A phenylalanine, flanked by a leucine and a tyrosine and lying beside a run of acidic side chains, marked the binding site on the target, a MafI family immunity protein from Chryseobacterium.

Target sequence: MKDNLLIQSLTILSKDASEQEEYIHNLFKDEKYTNAEELLLEFEDATFMIESYLNDQEISSLFFELKKLIDEIDIKKLFYTHQLRHGLWERVRLTSKELLIILKDQI

Starting minibinder sequence: MDVTEVKQTLAEIRRALKEGKSEKVKAEAENVKYLILIYLNYSSIGDTETADALLPEVEIALEKYKAAQ

Structure prediction before any mutation:
Amino acid sequence: MKDNLLIQSLTILSKDASEQEEYIHNLFKDEKYTNAEELLLEFEDATFMIESYLNDQEISSLFFELKKLIDEIDIKKLFYTHQLRHGLWERVRLTSKELLIILKDQI
Amino acid sequence: MDVTEVKQTLAEIRRALKEGKSEKVKAEAENVKYLILIYLNYSSIGDTETADALLPEVEIALEKYKAAQ
Repeated sequence: MKDNLLIQSLTILSKDASEQEEYIHNLFKDEKYTNAEELLLEFEDATFMIESYLNDQEISSLFFELKKLIDEIDIKKLFYTHQLRHGLWERVRLTSKELLIILKDQI
Repeated sequence: MDVTEVKQTLAEIRRALKEGKSEKVKAEAENVKYLILIYLNYSSIGDTETADALLPEVEIALEKYKAAQ
């Protein structure tokens, strides 16, 4: 079975900065494209899928931490490709990886 | 259209929705986004028959969006 949209978005959020930049370049078909906001938007559109898991305290804690980090990145406009190495993005990667592990065990 | 092209189209639609488009253009873009998300969701769980049945509607919505610009 293929990964659902939430798993797909978390997978991309968990990749290193170079991989995320390559994903953006391939997606927009432009090796010079610098706006990586799509990484956040893919997650936001898939968040409805988490609702059935929010009774699990570990999942809900990680999910809301991830949302908080993404909100900080959005407010500070830190979503250009040269900013993917910012500490907030590293926290997004780590949180996404942990959430992925738990969700894949349950799916 | 294949899944890769649909994902690329969705990324372009999301970008357009963040720009200062007219309300009519935004409404058409939201409709395309809605249909593509349904398509991708069925495709992701392996229901390719249901997903592929949506492609004509996706293409019609995309043409309407292009015409509204």

Binding was never measured, and all structures and outcomes described here were computed.

In the starting model, the 69-residue binder met the target with two helices. On the first, Gln8, Ala11 and Arg15 covered the patch formed by target Leu27, Phe28 and Tyr33, while binder Lys7 hydrogen-bonded to the target's own Gln8. Binder Arg14 formed salt bridges with target Glu38 and Asp45, and binder Lys18 with target Glu37. On the second helix, Lys33 and Leu37 met target Asp45, and binder Leu40 and Ser44 lay against target Leu5 and Asn4, respectively. Every edit was made in the binder, and each mutant was compared with the reference, the best design up to that point.

## Mutant 1: Ala11Ser and Glu12Leu

With Ala11Ser and Glu12Leu, computed binding went down sharply, and the starting design remained the reference. Binder Ala11 had rested against target Leu27, Phe28 and Glu38, whereas its neighbour Glu12 only grazed Phe28. The mutant could not be placed reliably on the target. A serine hydroxyl may be costly to bury against leucine and phenylalanine, although its effect was not separated from that of Glu12Leu.

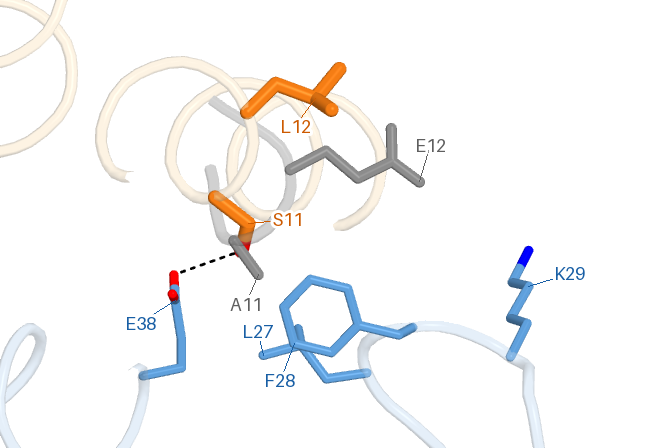
Ala11Ser and Glu12Leu, with old side chains in gray, new ones in orange, and target Leu27, Phe28, Lys29 and Glu38 in blue. Only one of the repeated predictions is pictured each time, with dashes for its possible hydrogen bonds; the text counts only contacts that most of the models share.

## Mutant 2: Ala11Asn and Ser44Gln

Ala11Asn and Ser44Gln together sent computed binding far down, leaving no dependable model of the complex. Asparagine put a polar amide where the alanine methyl had met target Leu27 and Phe28. On the second helix, glutamine lengthened a small side chain that had lain against target Asn4. Either could have disturbed the fit, and neither was kept.

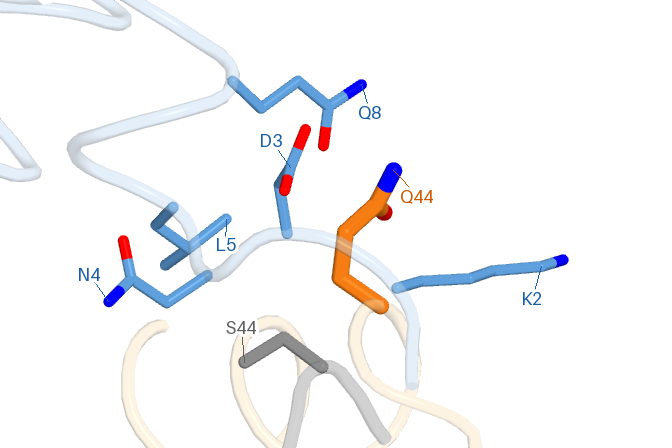
Ser44Gln beside target Lys2, Asp3, Asn4, Leu5 and Gln8.

## Mutant 3: Lys7Arg and Leu40Val

The pair Lys7Arg and Leu40Val lowered computed binding and was dropped. Arginine preserved the hydrogen bond to target Gln8, and valine still touched target Leu5. Elsewhere, binder Lys33 gained packing against target Asp45, and binder Gln8 lost touch with target Lys29. These modest shifts did not clearly explain the decline, though the shorter valine, which is less suited to a helix, may have covered Leu5 less well.

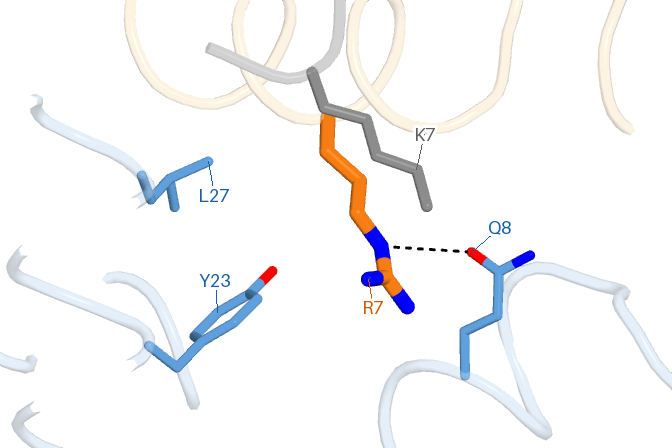
Lys7Arg with target Gln8, Tyr23 and Leu27.

## Mutant 4: Arg14Gln and Arg15Asn

After Arg14Gln and Arg15Asn, computed binding fell steeply. In the reference, binder Arg14 lay along target Glu38, Leu41 and Glu42 and paired its charge with Glu38 and Asp45, while binder Arg15 rested on the rings of target Phe28 and Tyr33. No reliable arrangement emerged for the mutant, which was set aside. The shorter, neutral amides probably gave up both attraction to the acidic surface and coverage of the aromatic one.

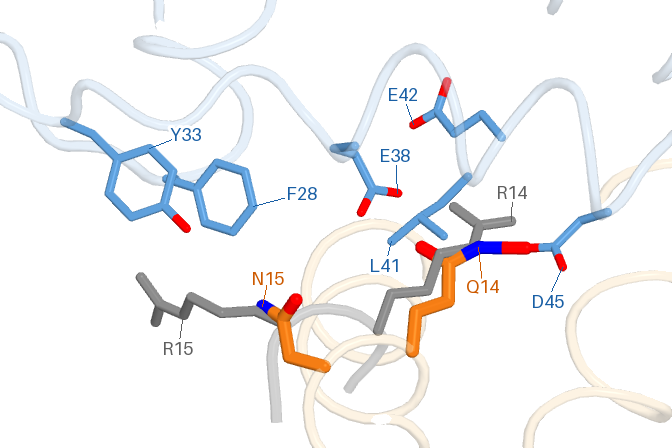
Arg14Gln and Arg15Asn among target Phe28, Tyr33, Glu38, Leu41, Glu42 and Asp45.

## Mutant 5: Gln8Phe and Ala11Lys

Combining Gln8Phe with Ala11Lys brought computed binding down by a wide margin, so the reference stood. Binder Gln8 had leaned on target Leu27 and Lys29, one helical turn from Ala11. The mutant's position was too uncertain for new contacts to be read. A long, charged lysine plausibly did not fit the space occupied by alanine, but the rigid phenyl ring may also have contributed.

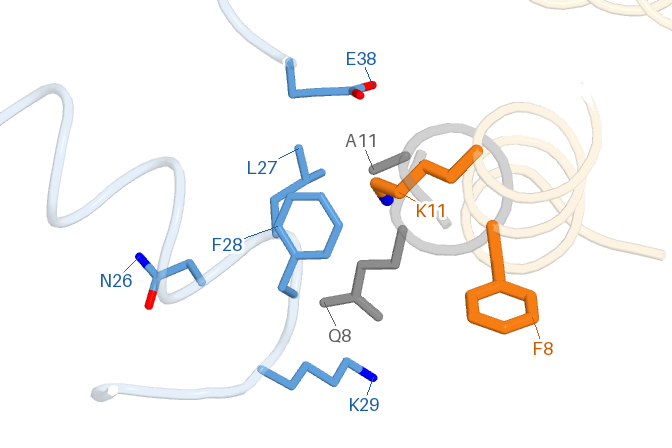
Gln8Phe and Ala11Lys facing target Asn26, Leu27, Phe28, Lys29 and Glu38.

## Mutant 6: Arg14His and Leu40Phe

Arg14His with Leu40Phe left computed binding about level, and the edits were not carried forward. Histidine replaced the salt bridges to target Glu38 and Asp45 with hydrogen bonds and stayed against target Leu41. Phenylalanine kept the contact with target Leu5 and extended to Asp3. In addition, binder Ser43 hydrogen-bonded to target Asp3, binder Asn41 met target Phe48, and binder Lys33 settled against target Asp45, while binder Gln8 left target Lys29. Gains along the second helix may have offset the lost charge pairing, or both edits may have been nearly neutral.

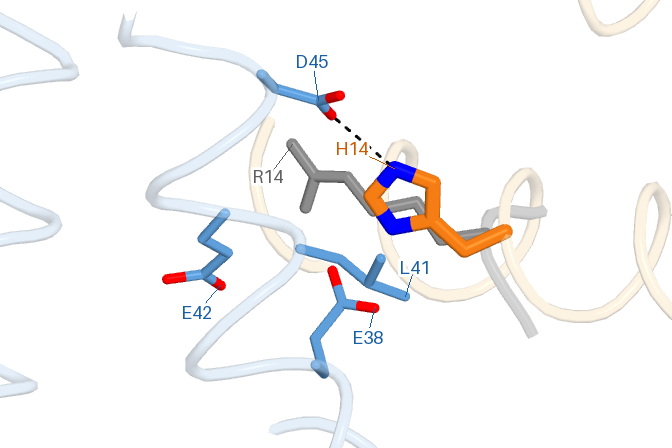
Arg14His next to target Glu38, Leu41, Glu42 and Asp45.

## Mutant 7: Ala11Asn and Arg14Lys

When Ala11Asn was paired with Arg14Lys, computed binding dropped heavily and the mutant was discarded. The prediction gave no trustworthy complex. Lysine retained the positive charge facing target Glu38 and Asp45, though without arginine's broad hydrogen-bonding group. Because Ala11Asn had also appeared in mutant 2, a polar amide against target Leu27 and Phe28 was a likely cause, but it was not tested alone.

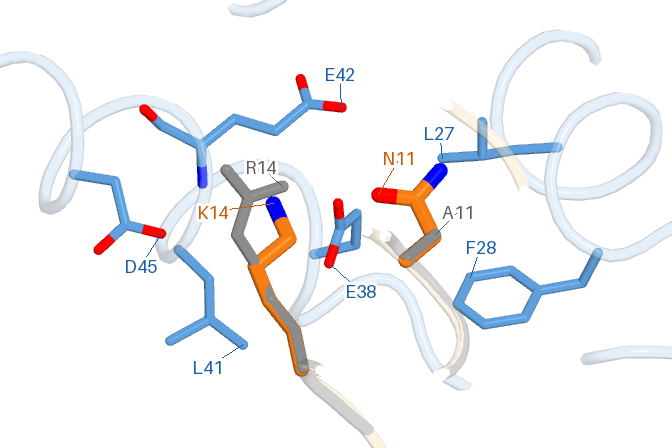
Ala11Asn and Arg14Lys, laid onto the earlier design's pose, with target Leu27, Phe28, Glu38, Leu41, Glu42 and Asp45.

## Mutant 8: Gln8Met and Arg15Gln

Gln8Met and Arg15Gln produced a large fall in computed binding and were not retained. The original residues had bracketed the hydrophobic patch, with binder Gln8 on target Leu27 and Lys29 and binder Arg15 on target Phe28 and Tyr33. The mutant had no well-defined placement. Aromatic rings interact favourably with long cationic side chains, so losing that character at position 15 may have mattered, as may losing the amide at position 8.

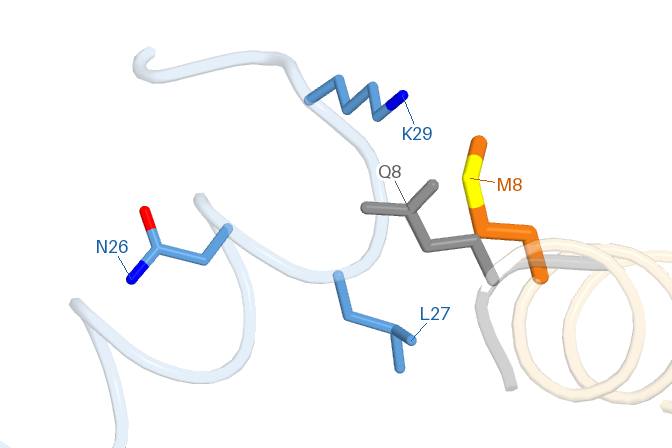
Gln8Met alongside target Asn26, Leu27 and Lys29.

## Mutant 9: Ala11Leu and Arg14Lys

With Ala11Leu and Arg14Lys, computed binding went down, and the reference was unchanged. Leucine touched target Leu27, Phe28 and Glu38 as alanine had, and lysine maintained the salt bridges to target Glu38 and Asp45. However, binder Lys7 lost its hydrogen bond to target Gln8, and binder Gln8 came away from target Leu27 and Lys29. Binder Asn41 meanwhile gained contacts with target Leu5 and Met49. This pattern suggested that leucine matched the patch chemically but was bulky enough to lift the neighbouring turn of the helix.

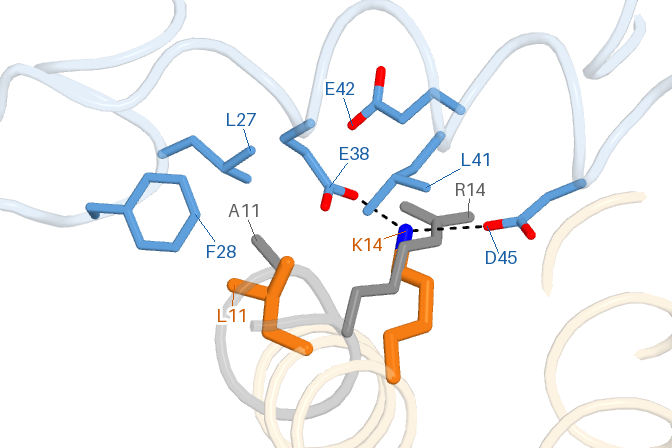
Ala11Leu and Arg14Lys opposite target Leu27, Phe28, Glu38, Leu41, Glu42 and Asp45.

## Mutant 10: Lys7Asn

Lys7Asn alone drove computed binding far down and was rejected. Lysine had hydrogen-bonded to target Gln8, and with asparagine in its place the binder could no longer be positioned with confidence. Since arginine had preserved that bond in mutant 3, the position appeared to need a long, positively charged donor. Asparagine's poor fit to helices may have added to the loss.

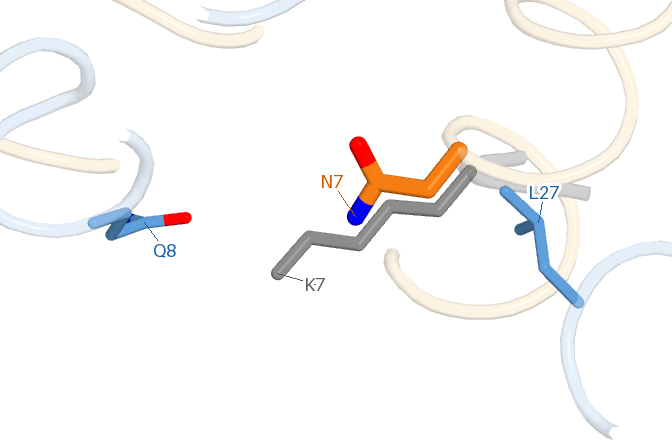
Lys7Asn near target Gln8 and Leu27.

## Mutant 11: Gln8Leu and Lys33Arg

The edits Gln8Leu and Lys33Arg cut computed binding severely, and neither was adopted. Leucine removed the amide beside target Leu27 and Lys29, while arginine conserved the charge that had paired with target Asp45. With no credible complex to inspect, the size of the effect went unexplained. As in mutants 5 and 8, a nonpolar residue at binder position 8 may have suited this partly polar edge poorly.

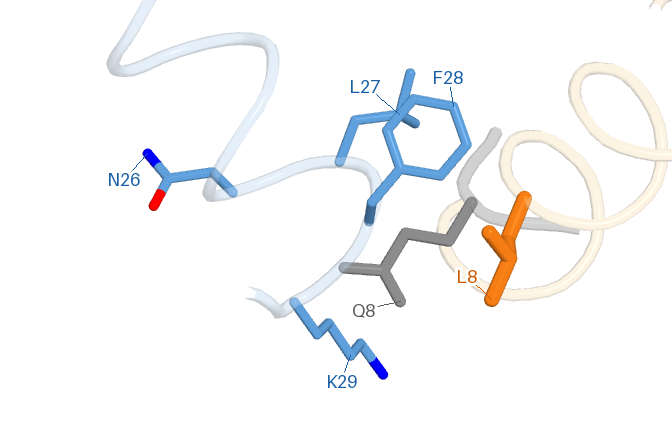
Gln8Leu with target Asn26, Leu27, Phe28 and Lys29.

## Mutant 12: Gln8Glu and Ala11Arg

On introducing Gln8Glu and Ala11Arg, computed binding sank far below that of the reference, which was still the starting design. Glutamate might in principle have paired with target Lys29, but no settled binding mode was predicted. Arginine at position 11 probably crowded target Leu27 and Phe28, despite the opposite charge on nearby target Glu38. The share of each edit remained unknown.

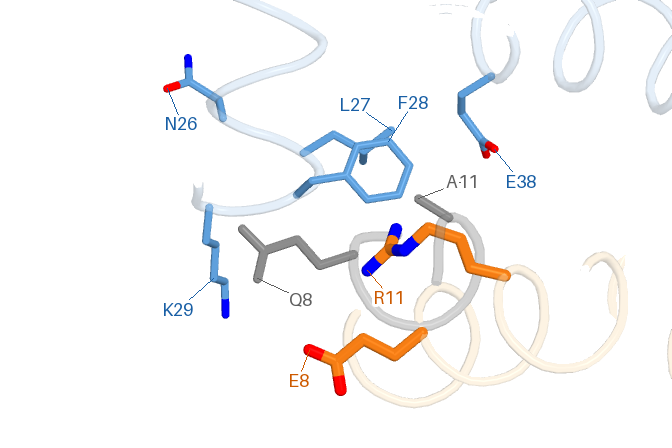
Gln8Glu and Ala11Arg beside target Asn26, Leu27, Phe28, Lys29 and Glu38.

## Mutant 13: Asn41Lys

With the single edit Asn41Lys, computed binding went up, and this mutant became the reference. The asparagine on the second helix had only brushed target Leu5 and Met49, whereas lysine lay against target Phe48. Binder Ser44 also gained contact with target Met49. On the first helix, Gln8 left target Lys29, and binder Arg14 lost its packing against target Glu38 and Glu42 while keeping its salt bridges. The gain probably arose because lysine's long hydrocarbon stem could cover the aromatic ring while its charge stayed accessible to water.

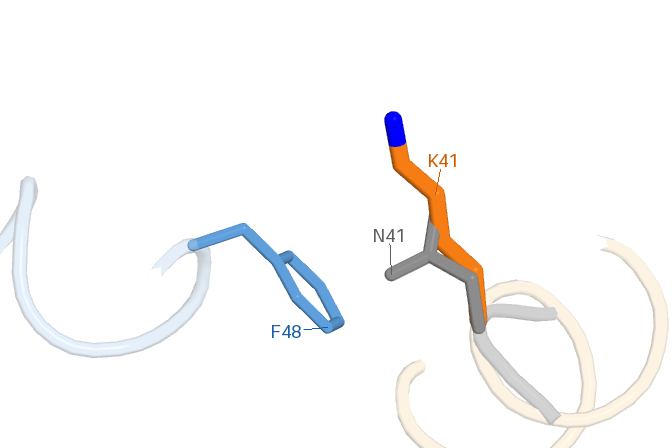
Asn41Lys and target Phe48, with the old binder laid onto the new pose.

## Mutant 14: Leu37Asn

Leu37Asn took computed binding down from the new reference, so leucine was retained. Binder Leu37 had sat against target Asp45, and asparagine scarcely reached it. Although the partner was charged, a polar replacement offered no evident advantage. Leucine's bulk and its preference for helices seemed to count for more.

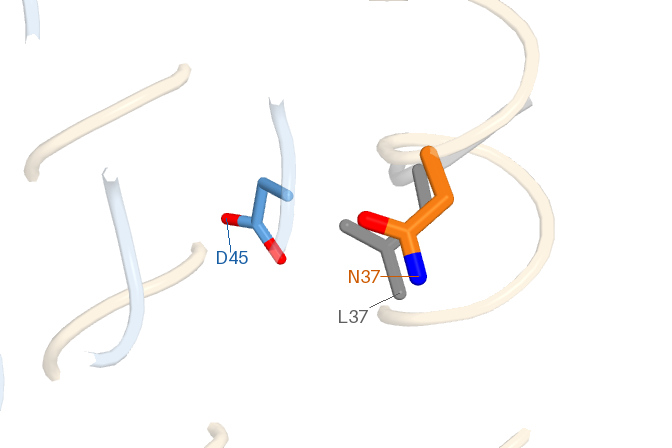
Leu37Asn opposite target Asp45.

## Mutant 15: Ala11Pro and Arg14Lys

Ala11Pro together with Arg14Lys pushed computed binding steeply down, and the pair was dropped. The former contacts with target Leu27, Phe28 and the acidic stretch could not be assessed because the complex was so uncertain. Proline lacks a backbone amide hydrogen and probably distorted the first helix in the middle of its binding face. Lysine at position 14 had supported the salt bridges in mutant 9, making it the less likely cause.

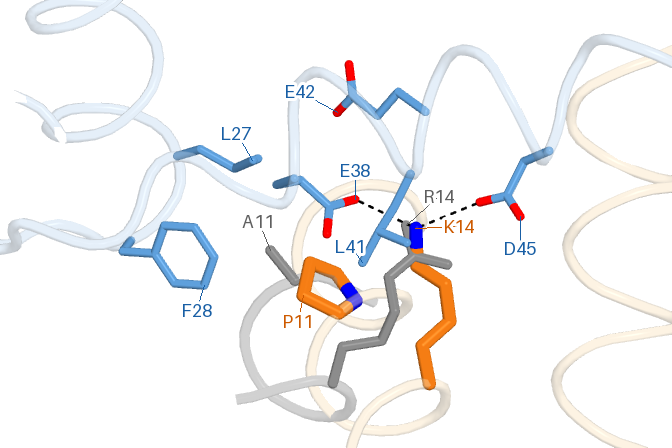
Ala11Pro and Arg14Lys with target Leu27, Phe28, Glu38, Leu41, Glu42 and Asp45.

## Mutant 16: Arg15Lys and Ile45Leu

Arg15Lys and Ile45Leu raised computed binding, and both joined Asn41Lys in the reference. Lysine rested on target Phe28 and Tyr33 as arginine had. Binder Ile45 had made only glancing contact with target Phe48, but leucine packed against it, and binder Ser44 gained a hydrogen bond to the backbone of target Leu5. Moving the side-chain branch farther from the backbone may have seated the second helix better, though the benefit could not be assigned to either edit alone.

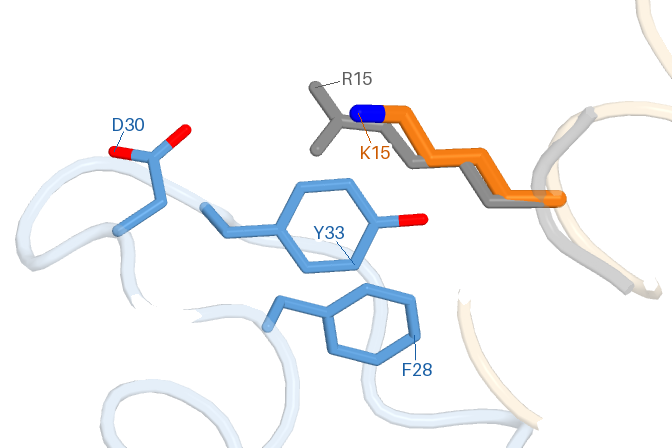
Arg15Lys near target Phe28, Asp30 and Tyr33.

## Mutant 17: Val3Glu and Ser22Pro

After Val3Glu and Ser22Pro, computed binding went up, and both edits were kept. Binder Val3 had made no persistent contact, whereas glutamate lay against target Lys2 and formed a salt bridge with it. Binder position 22, in a loop, had no lasting contact with the target before or after. The new charge pair offered the most direct explanation, but proline might also have helped by stiffening the loop.

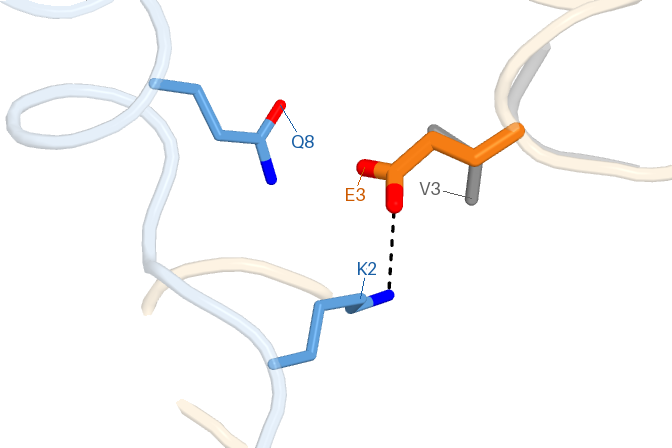
Val3Glu with target Lys2 and Gln8.

## The final design and the target's preferences

Mutant 17 was the best design overall, with computed binding far above that of the start and a confidently predicted interface. It carried Val3Glu, Arg15Lys, Ser22Pro, Asn41Lys and Ile45Leu.

Final sequence: MDETEVKQTLAEIRKALKEGKPEKVKAEAENVKYLILIYLKYSSLGDTETADALLPEVEIALEKYKAAQ

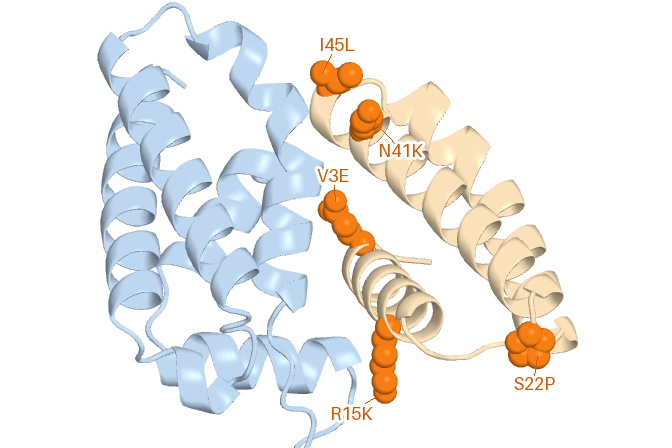
The whole final complex, with the target in pale blue, the binder in pale orange and the side chains that differ from the start as orange spheres.

On the binder's first helix, the predictions favoured a small nonpolar residue at position 11, against target Leu27 and Phe28, surrounded by long, positively charged side chains. These were Lys7 for target Gln8, Arg14 for target Glu38 and Asp45, lysine or arginine at 15 for target Phe28 and Tyr33, and Lys18 for target Glu37. Histidine was tolerated at 14 when accompanied by Leu40Phe. The favoured design also kept binder Gln8, which touched target Leu27 and hydrogen-bonded to the backbone of target Asn26, and placed an acidic residue at 3 opposite target Lys2.

On the second helix, the predictions favoured leucines at 37 and 40 against target Asp45 and Leu5, serine at 44 beside target Met49 and the Leu5 backbone, and coverage of target Phe48 by binder Lys41 and Leu45. They argued most directly against asparagine at binder positions 7 and 37. On the weaker evidence of paired edits, they also argued against polar, bulky or helix-breaking residues at 11, neutral amides at 14 and 15, and replacement of the binder's Gln8.